# Side-chain replacements in a minibinder against a YD repeat-containing protein

The target, from a YD repeat-containing protein of Kushneria sinocarnis: MPTIDIVLNLSAQQCRSYYAGAAEHIHTHSPDGRKVLLPARALHRIVGPSGVQGVYRMTYDDNGRFVSLERIGAL

The starting binder, 94 residues long: SVSEEEVLEALKNHPKFRELAKKKGWSEEDIKEIAKLVKLYVANDGKDNFGLKQGPPSPDPEADDRRFNAASDFPEEHPDIMREVYEAILKLLQ

Backbone model:
Amino acid sequence: MPTIDIVLNLSAQQCRSYYAGAAEHIHTHSPDGRKVLLPARALHRIVGPSGVQGVYRMTYDDNGRFVSLERIGAL
Amino acid sequence: SVSEEEVLEALKNHPKFRELAKKKGWSEEDIKEIAKLVKLYVANDGKDNFGLKQGPPSPDPEADDRRFNAASDFPEEHPDIMREVYEAILKLLQ
Repeated sequence: MPTIDIVLNLSAQQCRSYYAGAAEHIHTHSPDGRKVLLPARALHRIVGPSGVQGVYRMTYDDNGRFVSLERIGAL
Repeated sequence: SVSEEEVLEALKNHPKFRELAKKKGWSEEDIKEIAKLVKLYVANDGKDNFGLKQGPPSPDPEADDRRFNAASDFPEEHPDIMREVYEAILKLLQ
């Protein structure tokens, strides 16, 4: 399945804001600098006490549907 | 499944979208980027469970960002127009 690598650097407060419905998508970027939209619900399984910080690999299907996020590195 | 061209035509023919695009000053390329996003909603049964990555850089990186922002802003700022367009596209596919 296709993948996109993304950079996440979100505080716990930013994550809580997304949970409260502040936006449907998270605006981030790939390590090569291209902008990426990530569905906000993807944070549910990766957020920690300090928020989310790292490089993640998003897996999606041929219709662009989000499948998974896996941490692949530090910032 | 729906083509990006079919989505683009549905957007251009929708009166509320046409008026919004004029008010926003969206270019043809901005509307094409919006069409890519709408196609993703259609492919995902109207659900926000997909991602979108900005395309390769062009000679005009400010225009690249403007069209990406047009696509990201449209459904969040105008969910009612997004729903109407989505429903119109579903009728075309029947």

The site lay mostly on the target's strands, including His25, His27 and Arg34 through Pro39, with a loop from Asn63 to Phe66 nearby. The binder laid its own loop, residues 48 to 54, across this surface, largely through backbone hydrogen bonds, with its third and fourth helices adding contacts.

Every structure and outcome here was computed, and none was confirmed by experiment. Each candidate was built on and compared with the parent, meaning the best design up to that point.

## Isoleucine in place of Lys53

The first candidate had isoleucine in place of Lys53 and ranked about level with the parent. In the binder's loop, lysine had touched the target's Ile4, Arg34 and Val36 and formed a salt bridge with Asp32, while sitting near Arg34's like charge. Isoleucine met Ile4, Val36 and Tyr60. Losing both an attraction and a repulsion may have evened out, and lysine stayed.

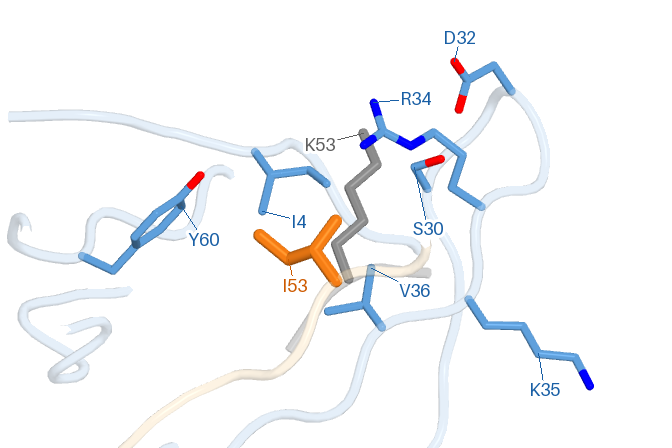
Isoleucine in place of Lys53 near the target's Ile4, Asp32, Arg34, Val36 and Tyr60, with the old side chain gray, the new one orange and target residues blue. Dashes in these pictures mark polar contacts in a single prediction; some don't hold up in repeat predictions, and the text doesn't count them.

## Tryptophan in place of Phe50

With tryptophan in place of Phe50, predicted affinity increased. Phenylalanine had rested against the target's His25 and hydrogen-bonded to it through the backbone. Tryptophan kept both interactions and also reached the target's Leu37, so the larger ring probably covered more nonpolar surface. This candidate became the parent.

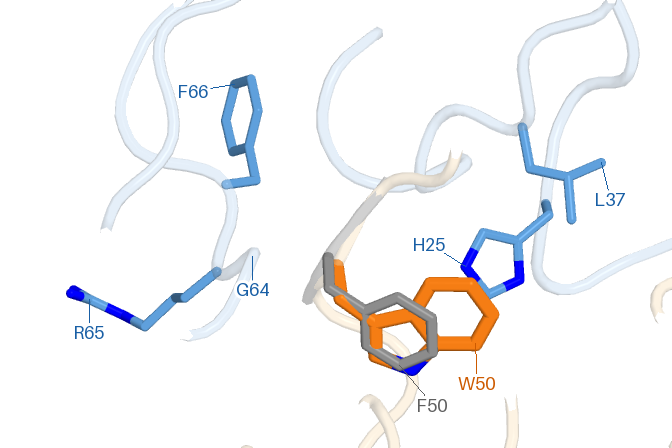
Tryptophan in place of Phe50, with the target's His25 and Leu37.

## Asparagine in place of Lys53

Asparagine in place of Lys53 left the ranking essentially unchanged. It retained contact with the target's Ile4 and Val36 but left Arg34, which instead met the binder's Pro56, Pro57 and Asp64. The positive charge seemed dispensable, though a small polar group offered no net gain. The parent stood.

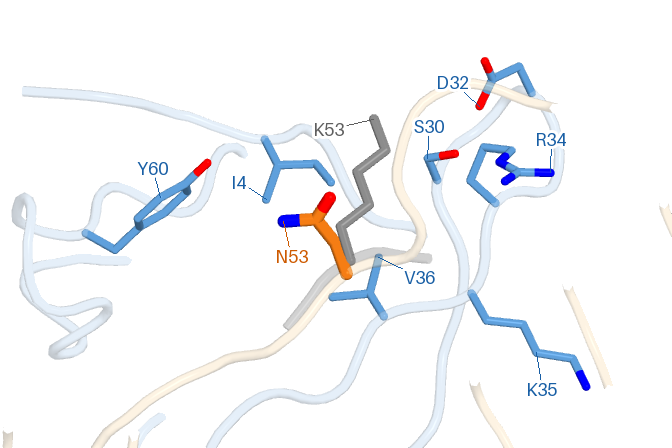
Asparagine in place of Lys53, with the target's Ile4, Arg34 and Val36.

## Phenylalanine in place of Asn44

A candidate with phenylalanine in place of Asn44 ranked far worse. From the binder's third helix, asparagine had hydrogen-bonded to the backbone of the target's Asn63 and leaned on Arg65. A phenyl ring cannot make that bond, a plausible cause, but the model found no reliable binding arrangement to inspect.

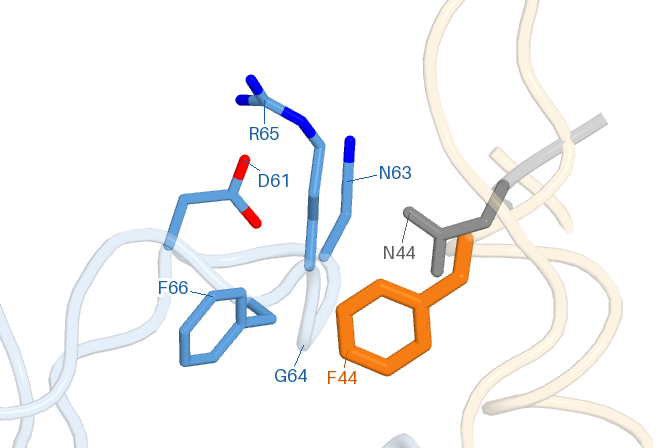
Phenylalanine in place of Asn44, laid onto the earlier design's pose near the target's Asn63 and Arg65.

## Lysine in place of Asn44

Predicted affinity decreased sharply with lysine in place of Asn44. Again the complex could not be modelled with confidence. Lysine can donate hydrogen bonds, but it is longer and would bring positive charge toward the target's Arg65. Asparagine's short, neutral amide apparently suited this spot, and it remained.

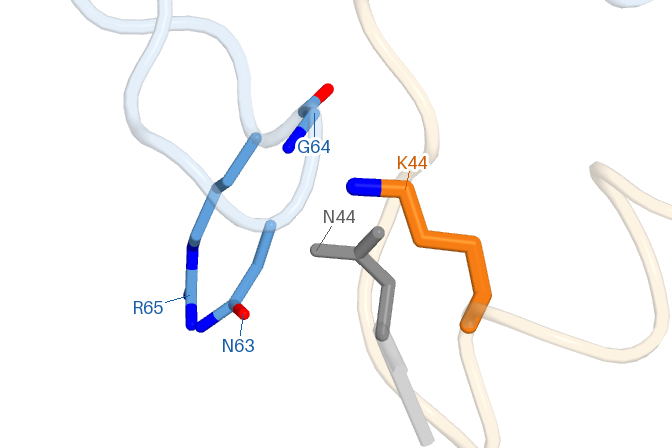
Lysine in place of Asn44, with the target's Asn63, Gly64 and Arg65.

## Tryptophan in place of Leu37, valine in place of Phe68

Tryptophan in place of the binder's Leu37, together with valine in place of Phe68, was far inferior by the score. The leucine, in the third helix, had only grazed the target's own Leu37, while Phe68, in the fourth, had covered Lys35, Val36 and Leu37. No trustworthy pose emerged. Crowding at one position or lost coverage at the other could have been responsible, and neither replacement was kept.

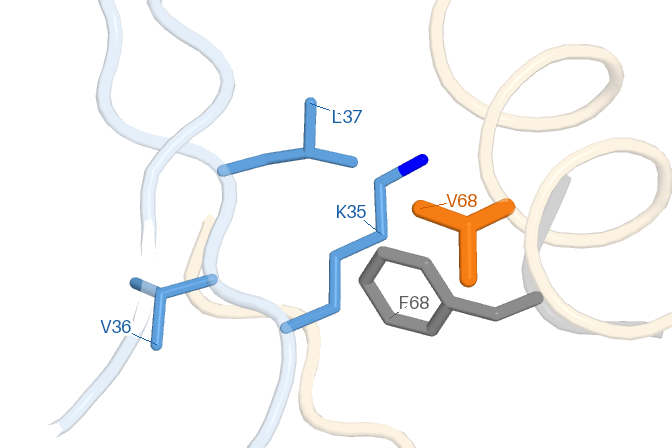
Valine in place of Phe68, with the target's Lys35, Val36 and Leu37.

## Phenylalanine in place of Gln54

Putting phenylalanine in place of Gln54 made the ranking much worse. Glutamine, in the binder's loop, had contacted the target's Arg34 and Lys35, with its side chain hydrogen-bonded to the Lys35 backbone. Phenylalanine preserved the bond between the two backbones and touched Lys35 and the target's Leu37, but lost the side-chain bond and the hold on Arg34. The added nonpolar contact apparently could not compensate.

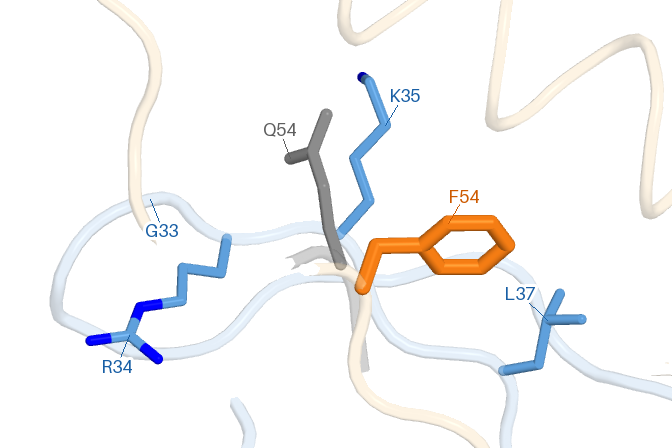
Phenylalanine in place of Gln54, with the target's Arg34, Lys35 and Leu37.

## Tyrosine in place of Leu52

Tyrosine in place of Leu52 proved superior by the score. Both loop residues lay against the target's Leu37 and shared a backbone hydrogen bond with it. Farther away, the binder's Glu76 gained a hydrogen bond to the target's His27. That bond or the broader ring may have helped, although the local contacts did not explain the gain. Tyr52 joined Trp50 in the parent.

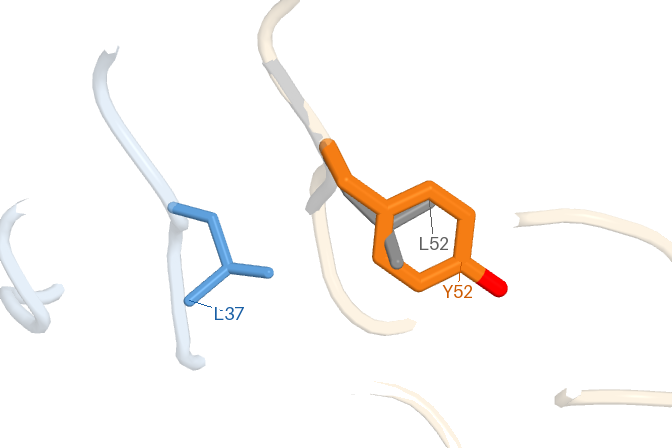
Tyrosine in place of Leu52, beside the target's Leu37.

## Asparagine in place of Gln54

With asparagine in place of Gln54, predicted affinity decreased steeply. The amide, one methylene shorter, still bonded to the backbone of the target's Lys35, but contact with Arg34 disappeared, as did the bond from the binder's Glu76 to His27. An amide alone was evidently insufficient, suggesting that glutamine's reach mattered too. Glutamine stayed.

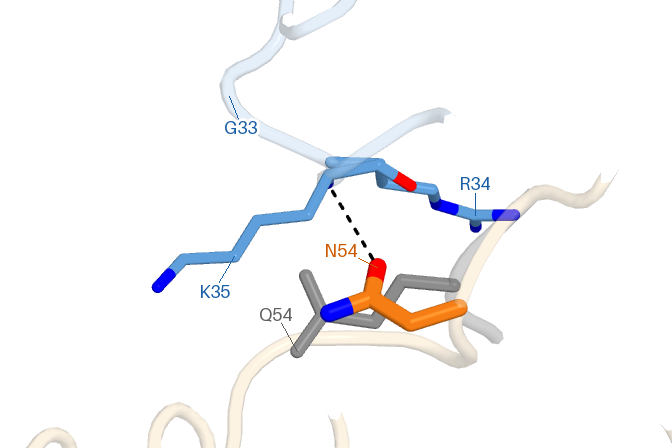
Asparagine in place of Gln54, with the target's Arg34 and Lys35.

## Histidine in place of Leu37, methionine in place of Asn44

The candidate with histidine in place of the binder's Leu37 and methionine in place of Asn44 ranked far worse. Histidine, like leucine, scarcely reached the target. Methionine still lay against the target's Arg65 but made no hydrogen bond to Asn63, and the binder's Asn49 lost its backbone bond to Phe66. The binder's Asp48 gained a salt bridge to the target's Arg41, yet that did not rescue the pair.

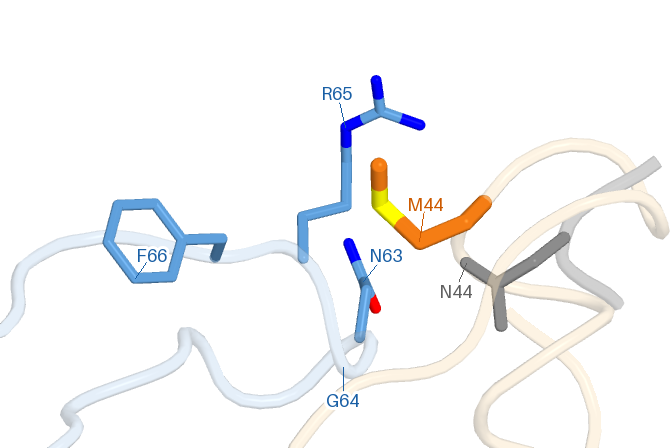
Methionine in place of Asn44, with the target's Asn63, Arg65 and Phe66.

## Methionine in place of Asn44

On its own, methionine in place of Asn44 ranked worse, though less severely than the pair. It touched the target's Asn63 and Arg65 without the hydrogen bond, so contact alone seemed a poor substitute. Because the parent was the same, the comparison also suggested that His37 had added to the previous loss. Asn44 was retained.

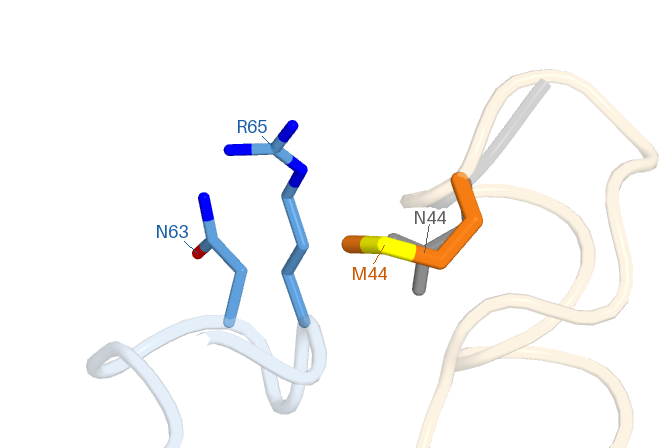
Methionine in place of Asn44, between the target's Asn63 and Arg65.

## Isoleucine in place of Lys53, alongside Trp50 and Tyr52

Isoleucine in place of Lys53, now in a loop carrying Trp50 and Tyr52, increased predicted affinity. It kept lysine's contacts with the target's Ile4, Arg34 and Val36 while removing the like charge near Arg34, and the binder's Tyr41 regained a hydrogen bond to Glu24. Unlike the starting design, this parent had no salt bridge to Asp32 to lose, which may explain the different outcome. Since asparagine had removed the charge without benefit, nonpolar character probably mattered as well. Ile53 was carried forward.

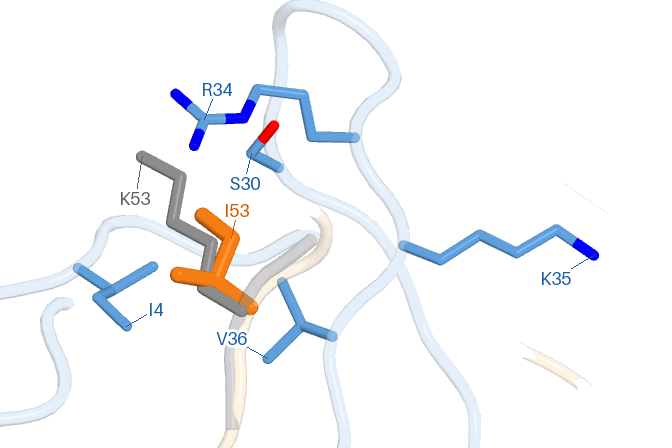
Isoleucine in place of Lys53, with the target's Ile4, Arg34 and Val36.

## Tryptophans in place of Gln54 and Pro56

Tryptophans in place of both Gln54 and Pro56 gave a candidate far inferior by the score. Glutamine had been bonded to the target's Arg34 and Lys35, whereas proline had only brushed Arg34. The predicted placement was too uncertain to interpret. The loss was consistent with earlier replacements of Gln54, but could not be assigned to either tryptophan.

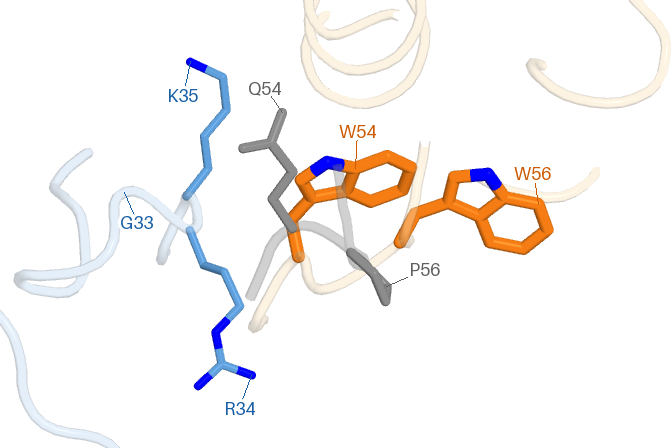
Tryptophans in place of Gln54 and Pro56, near the target's Arg34 and Lys35.

## Asparagine in place of Trp50

Predicted affinity decreased greatly with asparagine in place of Trp50. The residue left the target's His25 and Leu37 for Arg65 and Phe66, and the binder's Asn44 lost its bond to Asn63. Together with tryptophan's advantage over phenylalanine, this suggested that a large ring helped seat the loop. Tryptophan remained.

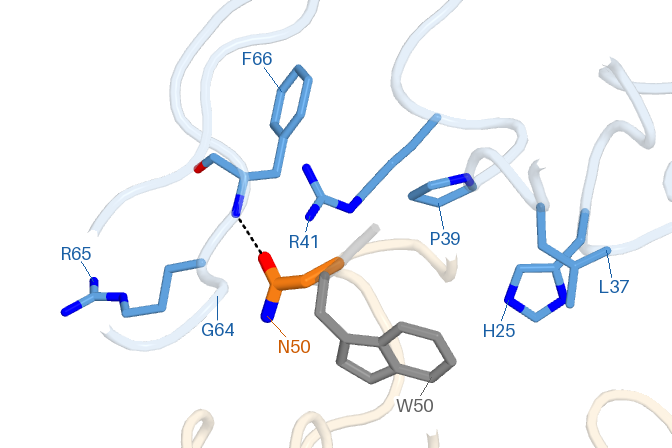
Asparagine in place of Trp50, with the target's His25, Leu37, Arg65 and Phe66.

## Glutamate in place of Asp48, aspartate in place of Asn69

Glutamate in place of Asp48, combined with aspartate in place of Asn69, ranked about the same as the parent. In the loop, Glu48 bonded to the target's His25 through its side chain rather than its backbone and avoided Asp48's close charge repulsion with Glu24. In the fourth helix, Asn69 had hardly met the target's Lys35, while Asp69 formed a salt bridge with it. However, the binder's Tyr41 lost its bond to Glu24. These polar exchanges brought no net benefit and were not adopted.

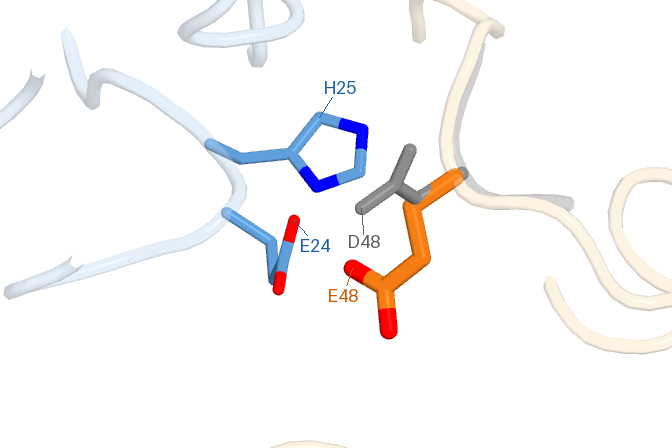
Glutamate in place of Asp48, with the target's Glu24 and His25.

## Proline in place of Gln54

Proline in place of Gln54 ranked far worse. The model could not settle on a convincing complex. Proline lacks both a side-chain amide and a backbone NH, so it probably could not reproduce glutamine's bonding to the target's Lys35. The parent was unchanged.

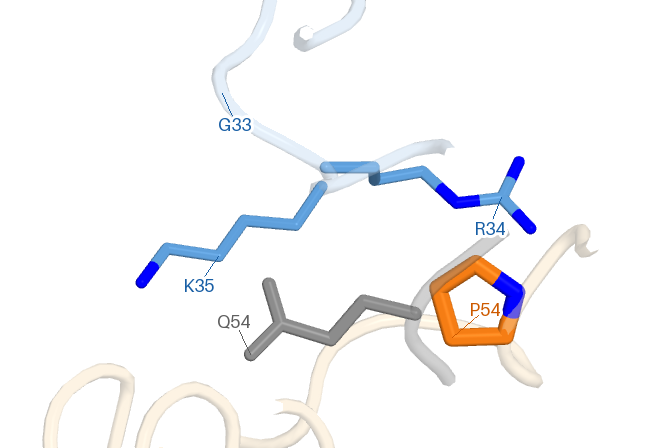
Proline in place of Gln54, near the target's Arg34 and Lys35.

## Aspartate in place of Leu40

A large decrease in predicted affinity followed from aspartate in place of Leu40. Both residues, in the binder's third helix, made only glancing contact with the target's Asn63 and Gly64, so direct contacts explained little. Elsewhere, hydrogen bonds to the target's Glu24 and His25 disappeared. A charge here may have disturbed the binder's own packing, and leucine stayed.

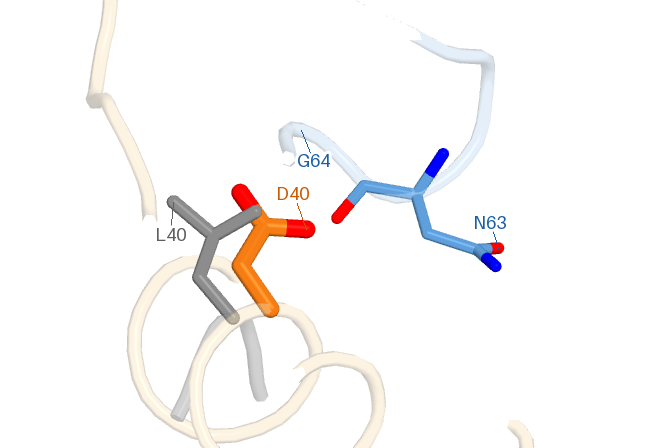
Aspartate in place of Leu40, with the target's Asn63 and Gly64.

## Valine in place of Gly51, threonine in place of Asp65

Valine in place of Gly51, with threonine in place of Asp65, ranked better. Glycine had offered only a backbone hydrogen bond to the target's Gly64. Valine preserved it and nestled among Leu38, Met58, Tyr60, Gly64 and Phe66, a largely hydrophobic pocket. In the fourth helix, threonine gave up aspartate's salt bridge and nearly all contact with the target's Lys35. Filling the pocket was a plausible explanation, but neither replacement was tested alone. Both entered the parent.

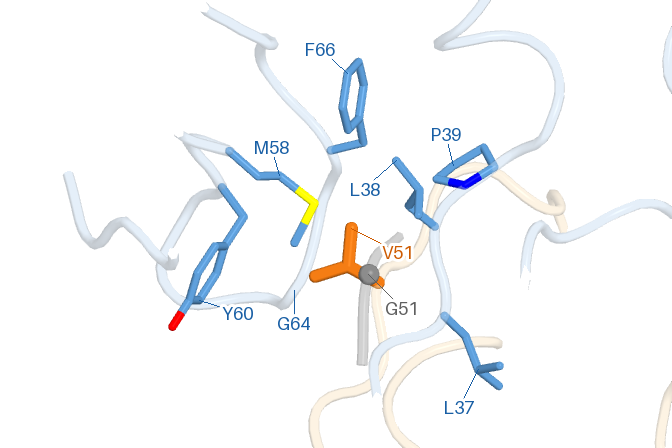
Valine in place of Gly51, among the target's Leu38, Met58, Tyr60, Gly64 and Phe66.

## Glutamate in place of Phe68

Glutamate in place of Phe68 was markedly inferior by the score. The ring had spanned the target's Lys35 and Leu37, while glutamate touched only Lys35 and made no salt bridge with it. A new hydrogen bond from the binder's Ser72 to Lys35 apparently could not offset the lost nonpolar contact. Phe68 was kept.

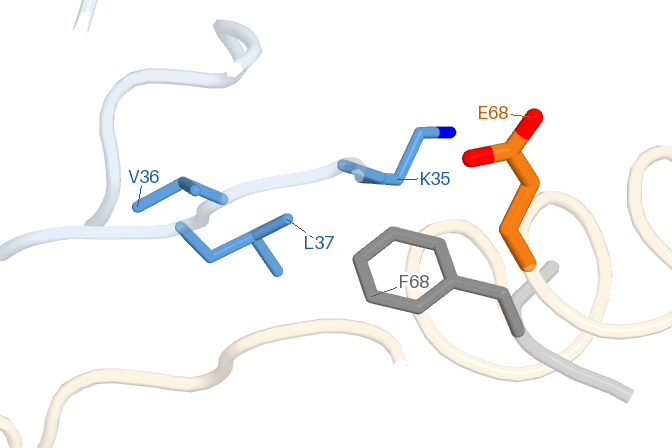
Glutamate in place of Phe68, with the target's Lys35, Val36 and Leu37.

## The resulting design and what the predictions favored

The best design overall carried Trp50, Val51, Tyr52, Ile53 and Thr65. It ranked far better than the start, and its interface was predicted with confidence.

Its sequence: SVSEEEVLEALKNHPKFRELAKKKGWSEEDIKEIAKLVKLYVANDGKDNWVYIQGPPSPDPEADTRRFNAASDFPEEHPDIMREVYEAILKLLQ

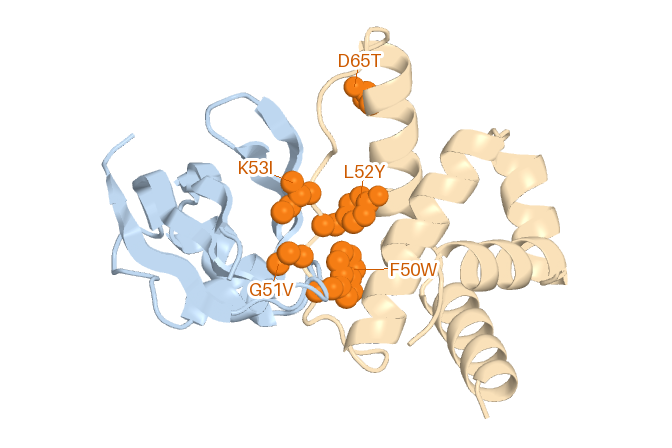
The whole final complex, with the target pale blue, the binder pale orange and the side chains that differ from the start as orange spheres.

Against this target, the predictions favored a loop that kept its backbone hydrogen bonds while presenting hydrophobic side chains. They preferred a large aromatic at binder position 50 against the target's His25 and Leu37, tyrosine at 52 beside that same leucine, and isoleucine at 53 against Ile4 and Val36 once those rings were present. Valine at 51 fitted the pocket around Met58 and Phe66, although its benefit was seen only together with Thr65.

The predictions also favored keeping the binder's Asn44 for the backbone of the target's Asn63, Gln54 for Arg34 and Lys35, and Phe68 over Lys35 and Leu37. They argued against replacing either amide, even with a close relative at 54, against a small polar residue at 50, and against acidic residues at 40 or 68. New salt bridges, where they appeared, came with no net gain in predicted affinity.